The target was 5938_t:CDS:1 from Paraglomus, possibly a single domain of it.

Target sequence: MAQELFASIIASMHLQNLFSTLHNKKHEKPSEILRDTFGFLLKRQESSIPETGLGVYLHGRAKKGYIVSMYPGTIYFSGDPMFLVSLNNSYILKCTNGFFFDGKPYGLSKYIFKSLYKRINYPGVFPTCDISWLEKNDEDLKNPLTIGQFVNNGTSIYKANVRYQELEIDSLPIELWKYIPNIHYANNESIAKAKKVVVLVATRDIKDEELFSTYIDVS

Starting minibinder sequence: SIRKEYLKTYEELDEVLDEKDLVGEPEFQKILKELQKKFKNVEDASDDELEDLIEELRKFIKKAEEKS

Predicted starting complex, target first:
Amino acid sequence: MAQELFASIIASMHLQNLFSTLHNKKHEKPSEILRDTFGFLLKRQESSIPETGLGVYLHGRAKKGYIVSMYPGTIYFSGDPMFLVSLNNSYILKCTNGFFFDGKPYGLSKYIFKSLYKRINYPGVFPTCDISWLEKNDEDLKNPLTIGQFVNNGTSIYKANVRYQELEIDSLPIELWKYIPNIHYANNESIAKAKKVVVLVATRDIKDEELFSTYIDVS
Amino acid sequence: SIRKEYLKTYEELDEVLDEKDLVGEPEFQKILKELQKKFKNVEDASDDELEDLIEELRKFIKKAEEKS
Repeated sequence: MAQELFASIIASMHLQNLFSTLHNKKHEKPSEILRDTFGFLLKRQESSIPETGLGVYLHGRAKKGYIVSMYPGTIYFSGDPMFLVSLNNSYILKCTNGFFFDGKPYGLSKYIFKSLYKRINYPGVFPTCDISWLEKNDEDLKNPLTIGQFVNNGTSIYKANVRYQELEIDSLPIELWKYIPNIHYANNESIAKAKKVVVLVATRDIKDEELFSTYIDVS
Repeated sequence: SIRKEYLKTYEELDEVLDEKDLVGEPEFQKILKELQKKFKNVEDASDDELEDLIEELRKFIKKAEEKS
């Protein structure tokens, strides 16, 4: 309990450092900033699991306990109308306390996220979140961590090396909100100061390998 | 089957939403919000409810295809 809270504070500090660096060095490629700041690059490419489509590869090094990715998409709370998006959707991440993240980067899910993105306002601030996670090319991502929905579940053969972790980022400077890849579905036009995200955390040291998640274990 | 027809229609919806830029069109946003409220759980839906949903999705797709 206390150890997980402390790890969450450290994770939040590391994300805010990355976001600050992305903001201050906006003429540099986000992927290069990620490498310089976190020590690795992420790339979507064909999974090592046969006939599974895309997976996420980490090029470089990540230590156990460090953030390696973020799970993008629309956040639904228990009771929100999500039936149309839920059937046959492999990008739904079930979280604690009745929250769900929909990371499907096309079709209805994409349409919903873009519509929310256009409608959410905060005086003098736009954009208020990251929409670049919808891009097909990794080099077009403004937040280069936001491909976590492509991380495949581990199996007995392809062993998991990351886990999901829910995180709230308190007091994020307004100019950095554009790197948060999530929007709440709820019909509430106010923007909360604490930003709810899901990160993927290395469960062991990772070097130049595909990421595989634990089964639906969000702490 | 009616569930197979629903899934096929849903895939067509996904395609038209990717091909047409309907973001910011209040009419389409309103229709989708109403559909999401009306149909709470497709897995428990009766054949009659699925037929109604398919009809509504086809109306939406046709309207979206007519948009320039």

All structures and binding effects here are computed estimates that experiments would have to confirm.

The first candidate made the mutation L7R in the starting design, the initial reference. Binding-wise, it was predicted to be severely impaired. L7, in the binder's first helix, had rested against target L87, and the arginine variant could not be placed reliably. A charged side chain was probably a poor partner for that leucine.

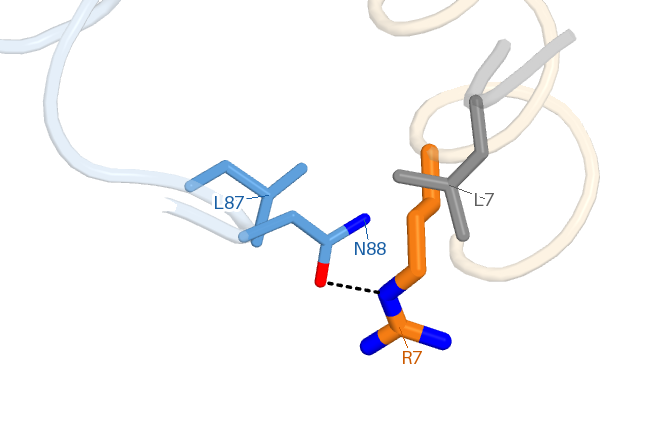
L7R beside target L87 and N88, with the old side chain gray, the new one orange and target residues blue. These views use one predicted model apiece and draw its polar contacts as dashes; the description keeps to bonds found in a majority of the models.

For D18T, the model expected binding to fall sharply. In the first helix, D18 had touched target Y106, hydrogen-bonded to the G107 backbone and formed a salt bridge with K110. No dependable complex emerged with threonine, which lacks the charge and may have been too short to keep the hydrogen bond.

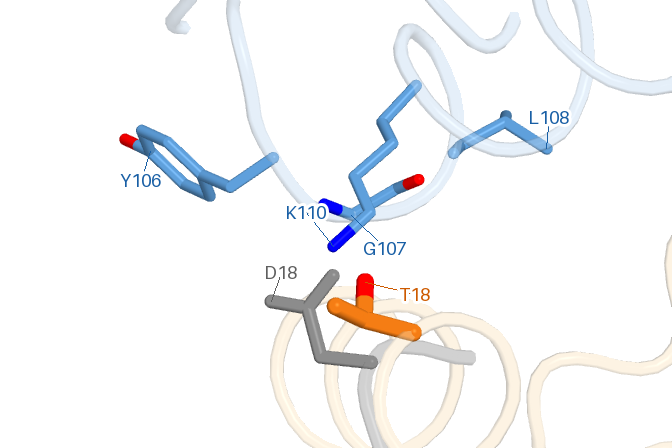
D18T overlaid on the reference pose, near target Y106, G107 and K110.

The L32G candidate was computed to bind far more loosely than the reference. L32, in the second helix, had nestled against target L108 and Y111, and the variant's placement was uncertain. Glycine removes that nonpolar bulk and also tends to destabilize helices, so either effect could have contributed.

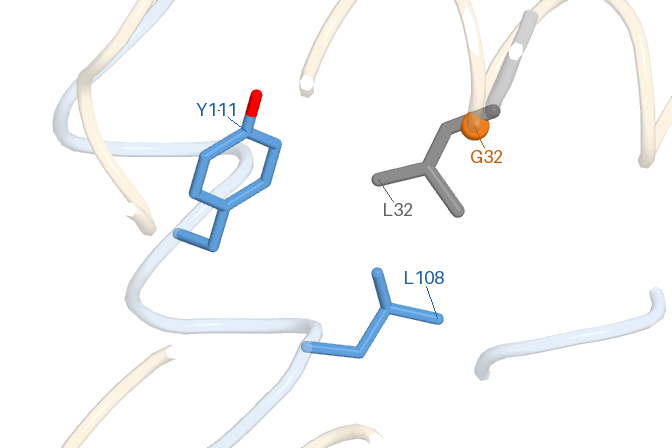
L32G overlaid on the reference pose, facing target L108 and Y111.

In the presence of Q36M, predicted binding appeared enhanced. Q36, in the second helix, had contacted target P81, F83 and L84, with hydrogen bonds to the P81 backbone and Y185. Methionine gave up those bonds and the F83 contact, settling among target P81, L84, I112 and Y185. This largely nonpolar pocket seemed to gain more from a flexible hydrophobic side chain than from hydrogen bonding. The candidate became the reference.

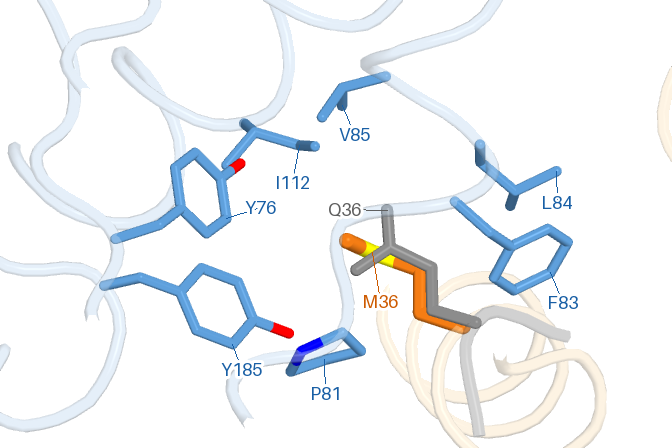
Q36M among target P81, F83, L84, I112 and Y185.

Frankly, V23I, added to that reference, looked like a large step backward in the predictions. From a binder loop, V23 had fitted against target Y111, K114 and K118. Isoleucine is only one carbon larger, which suggested a tight space, although there was no trustworthy structure to confirm crowding.

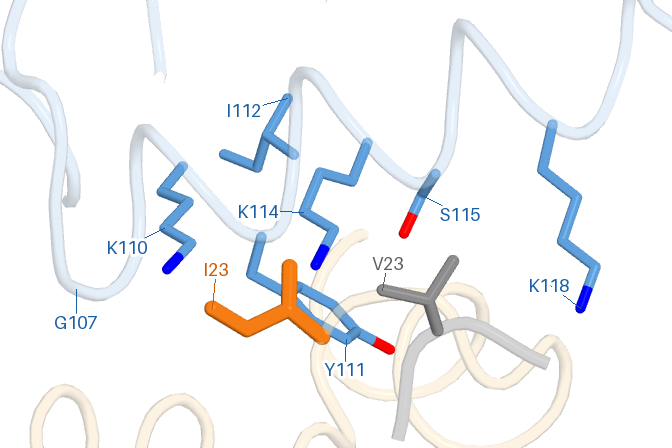
V23I overlaid on the reference pose, near target Y111, K114 and K118.

Binding-wise, the D14L variant was modelled as badly impaired. D14, in the first helix, had formed a salt bridge with target K104, touched G107 and hydrogen-bonded to the L108 backbone. A leucine side chain can make neither polar interaction, which may explain why no clear binding arrangement was found.

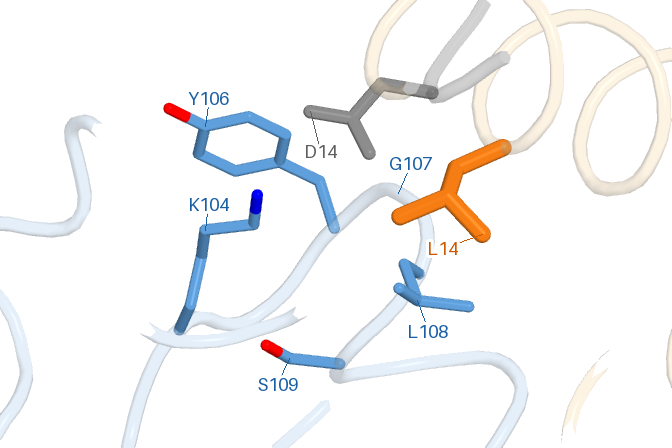
D14L overlaid on the reference pose, near target K104, G107 and L108.

For L22F, the model expected a steep drop in binding. The binder's loop residue L22 had only grazed target Y111, whereas phenylalanine packed against it. The contacts did not explain the loss, but they showed that fuller contact need not mean a better design.

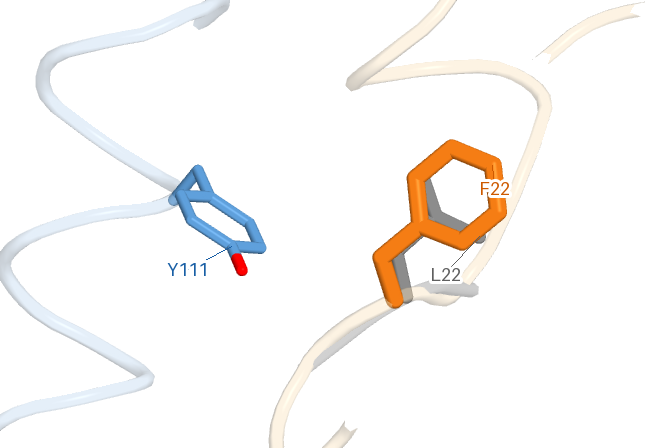
L22F beside target Y111.

With D18W, the binder was predicted to be much looser than the reference. Here D18 had retained its contact with target Y106 and its hydrogen bond to the G107 backbone, though not the salt bridge. The tryptophan variant had no reliable placement. Together with D18T, this suggested a need for a compact, well-positioned hydrogen-bond acceptor.

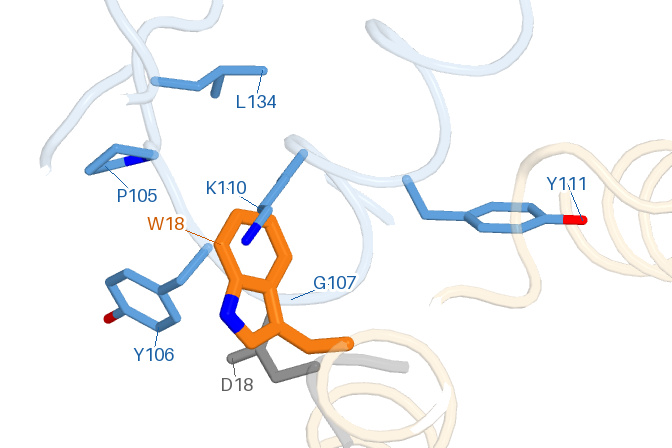
D18W overlaid on the reference pose, near target Y106, G107 and K110.

In the presence of D18Y/L32Y/M36E, computed binding appeared greatly diminished, and the complex was left uncertain. The mutations removed the aspartate bonded to target G107, put a larger ring by L108 and Y111, and brought charge to the pocket around L84 and I112. Each was a plausible liability, but their effects could not be separated.

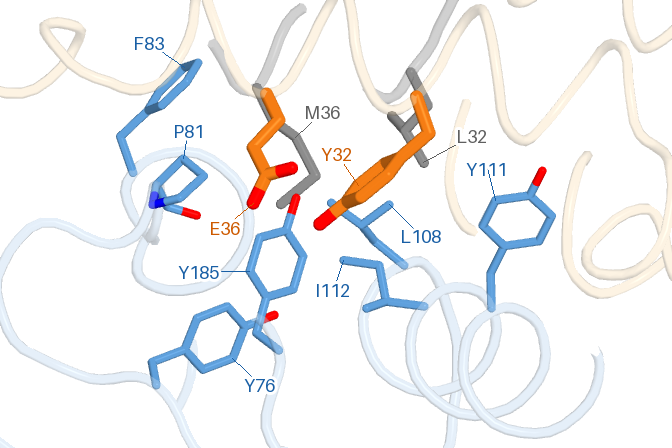
L32Y/M36E overlaid on the reference pose, near target P81, L108, Y111 and I112.

The Y6K/D18R/L22F mutant looked like a major setback in the modelling, with no credible bound structure. Y6, in the first helix, had leaned on target L87, a contact that lysine might serve poorly. However, L22F had already been harmful alone, as had other replacements of D18, so this candidate said little about Y6K itself.

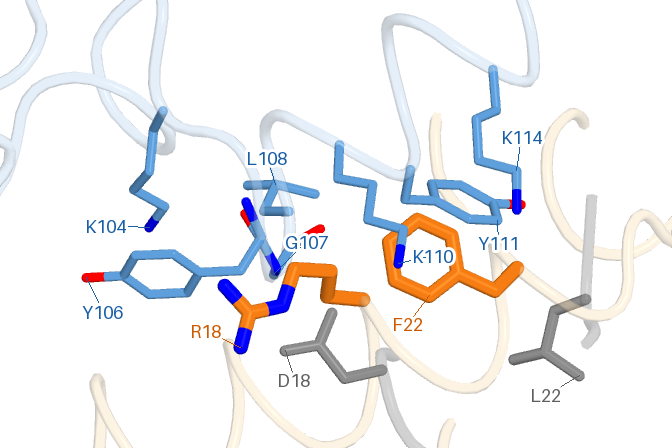
D18R/L22F overlaid on the reference pose, near target Y106, G107, K110 and Y111.

Binding-wise, Q29E was predicted to be an improvement. In the reference, Q29 of the second helix had only brushed target Y111, S115 and R119, while glutamate hydrogen-bonded to S115. Its negative charge probably also suited a target helix rich in lysine and arginine. The reference now carried Q29E/Q36M.

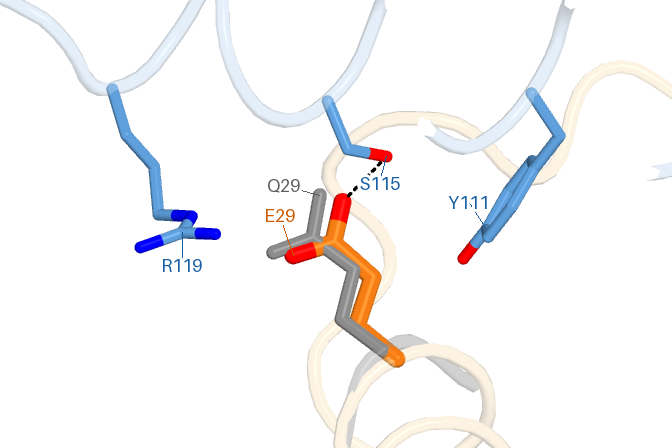
Q29E facing target Y111, S115 and R119.

For L7H/L17K/V42L, the model expected binding to fall heavily. Binder L7 had contacted target L87 and N88, binder L17 had lain against target G107, L108 and Y111, and the binder's loop residue V42 had met target F83. The variant could not be positioned with confidence. Replacing leucines with polar residues was a likely cost, though no single mutation could be blamed.

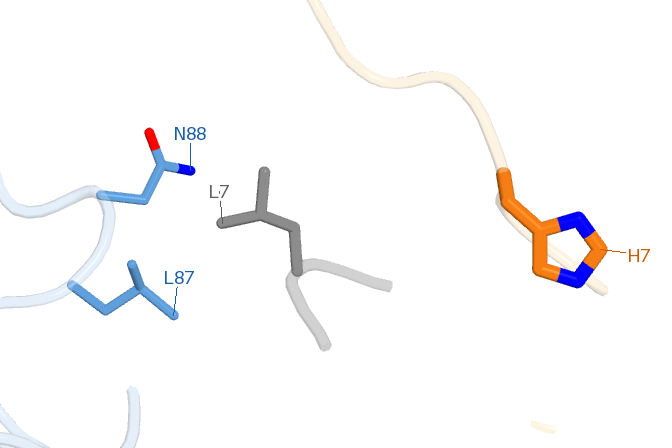
L7H overlaid on the reference pose, beside target L87 and N88.

The single mutant L17R was computed to bind far more weakly than the reference, and its bound geometry was unresolved. Arginine put a long, charged side chain where the first helix had covered target G107, L108 and Y111. That patch apparently needed a nonpolar partner, a reading also consistent with the candidate containing L17K.

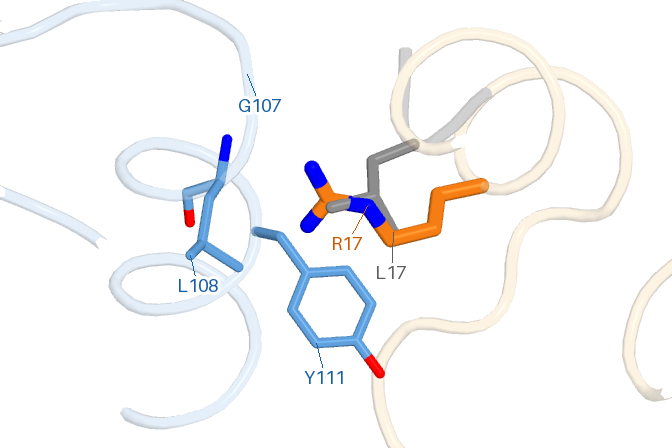
L17R beside target G107, L108 and Y111.

In the presence of F39E, predicted binding appeared essentially unaffected. F39, in a binder loop, had hardly reached target F83. Glutamate contacted target P81, M82 and F83 and hydrogen-bonded to the backbone of M82, F83 and L84, while binder N41 also met F83. Meanwhile, binder K40 lost target P81, and binder V42 and L53 lost target F83. Gains and losses seemed to cancel, and the mutation was not kept.

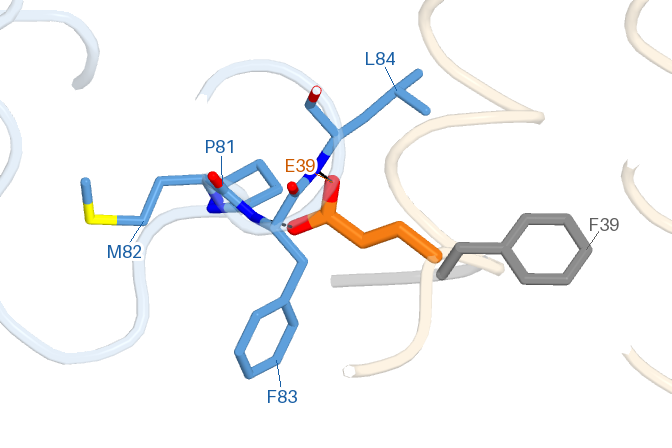
F39E beside target P81, M82, F83 and L84.

Honestly, L22M/E29I/L35M looked like a long step backward for predicted binding. M22 packed against target Y111, I29 traded the hydrogen bond to target S115 for packing against Y111 and S115, and M35 lost leucine's faint touch on target L84. Elsewhere, binder D21 gained a salt bridge with target K114, but binder L17, V23 and K40 lost contact with target G107, Y111 and P81, respectively. Removing the helpful glutamate may have contributed, though this candidate did not isolate it.

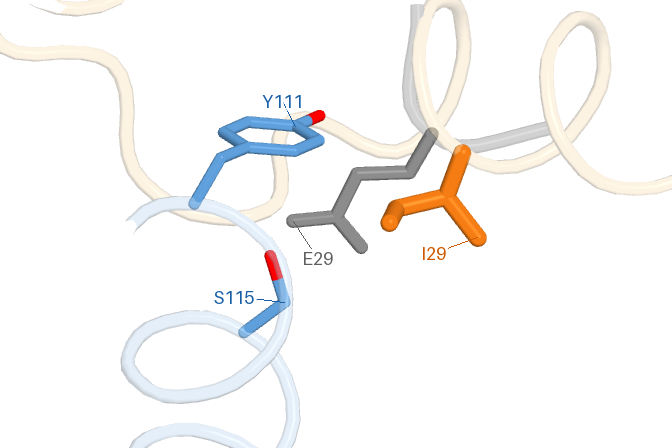
E29I facing target Y111 and S115.

Binding-wise, the Y10H/K33F/K37E variant was predicted to be improved. In the first helix, H10 kept tyrosine's hydrogen bond to the target L84 backbone but shed its packing against L84, L87 and L108. In the second helix, K33 had sat near the like-charged target R119, whereas F33 lay against target I112, S115, L116, R119 and Y185. E37 firmed up a marginal contact with target P81, and binder M36 additionally reached target V85. Exchanging repulsion for aromatic packing was an attractive explanation, but the credit belonged to the three mutations together, and all were kept.

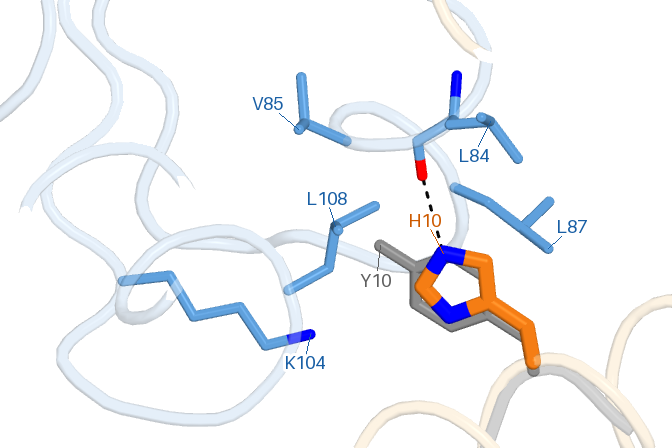
Y10H near target L84, L87 and L108.

The best design overall carried Y10H/Q29E/K33F/Q36M/K37E. It was predicted to bind far better than the starting design, with a confidently modelled interface.

Final sequence: SIRKEYLKTHEELDEVLDEKDLVGEPEFEKILFELMEKFKNVEDASDDELEDLIEELRKFIKKAEEKS

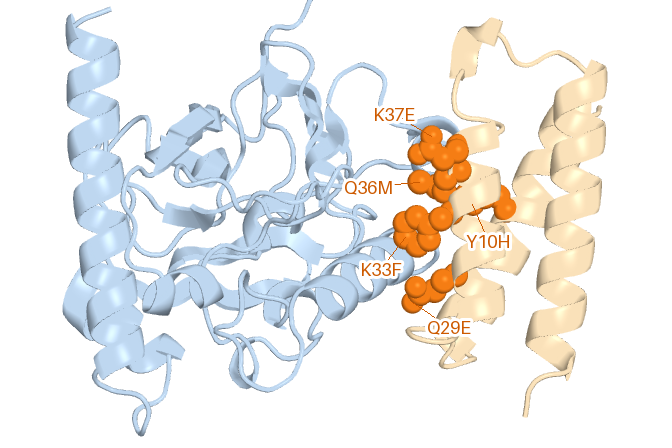
The whole final complex, with the target pale blue, the binder pale orange and side chains that differ from the start as orange spheres.

Overall, the predictions favored nonpolar coverage of the target's hydrophobic surface. That meant leucine at binder position 7 against target L87, leucines at 17 and 32 against target L108 and Y111, and valine at 23 beside target Y111. Methionine at 36 suited the pocket around target P81, L84 and I112. Phenylalanine at 33 extended that coverage, although it was tested only alongside H10 and E37. Binder V42 and L53 covered target F83 but were never varied alone.

The predictions also favored acidic side chains at specific polar sites: aspartate at binder position 14 for target K104 and the L108 backbone, aspartate at 18 for the target G107 backbone, and glutamate at 29, which formed a salt bridge with target R119 in the final design. They disfavored replacing either aspartate, positive charge at binder positions 7 and 17, glycine at 32, and extra bulk at loop positions 22 and 23.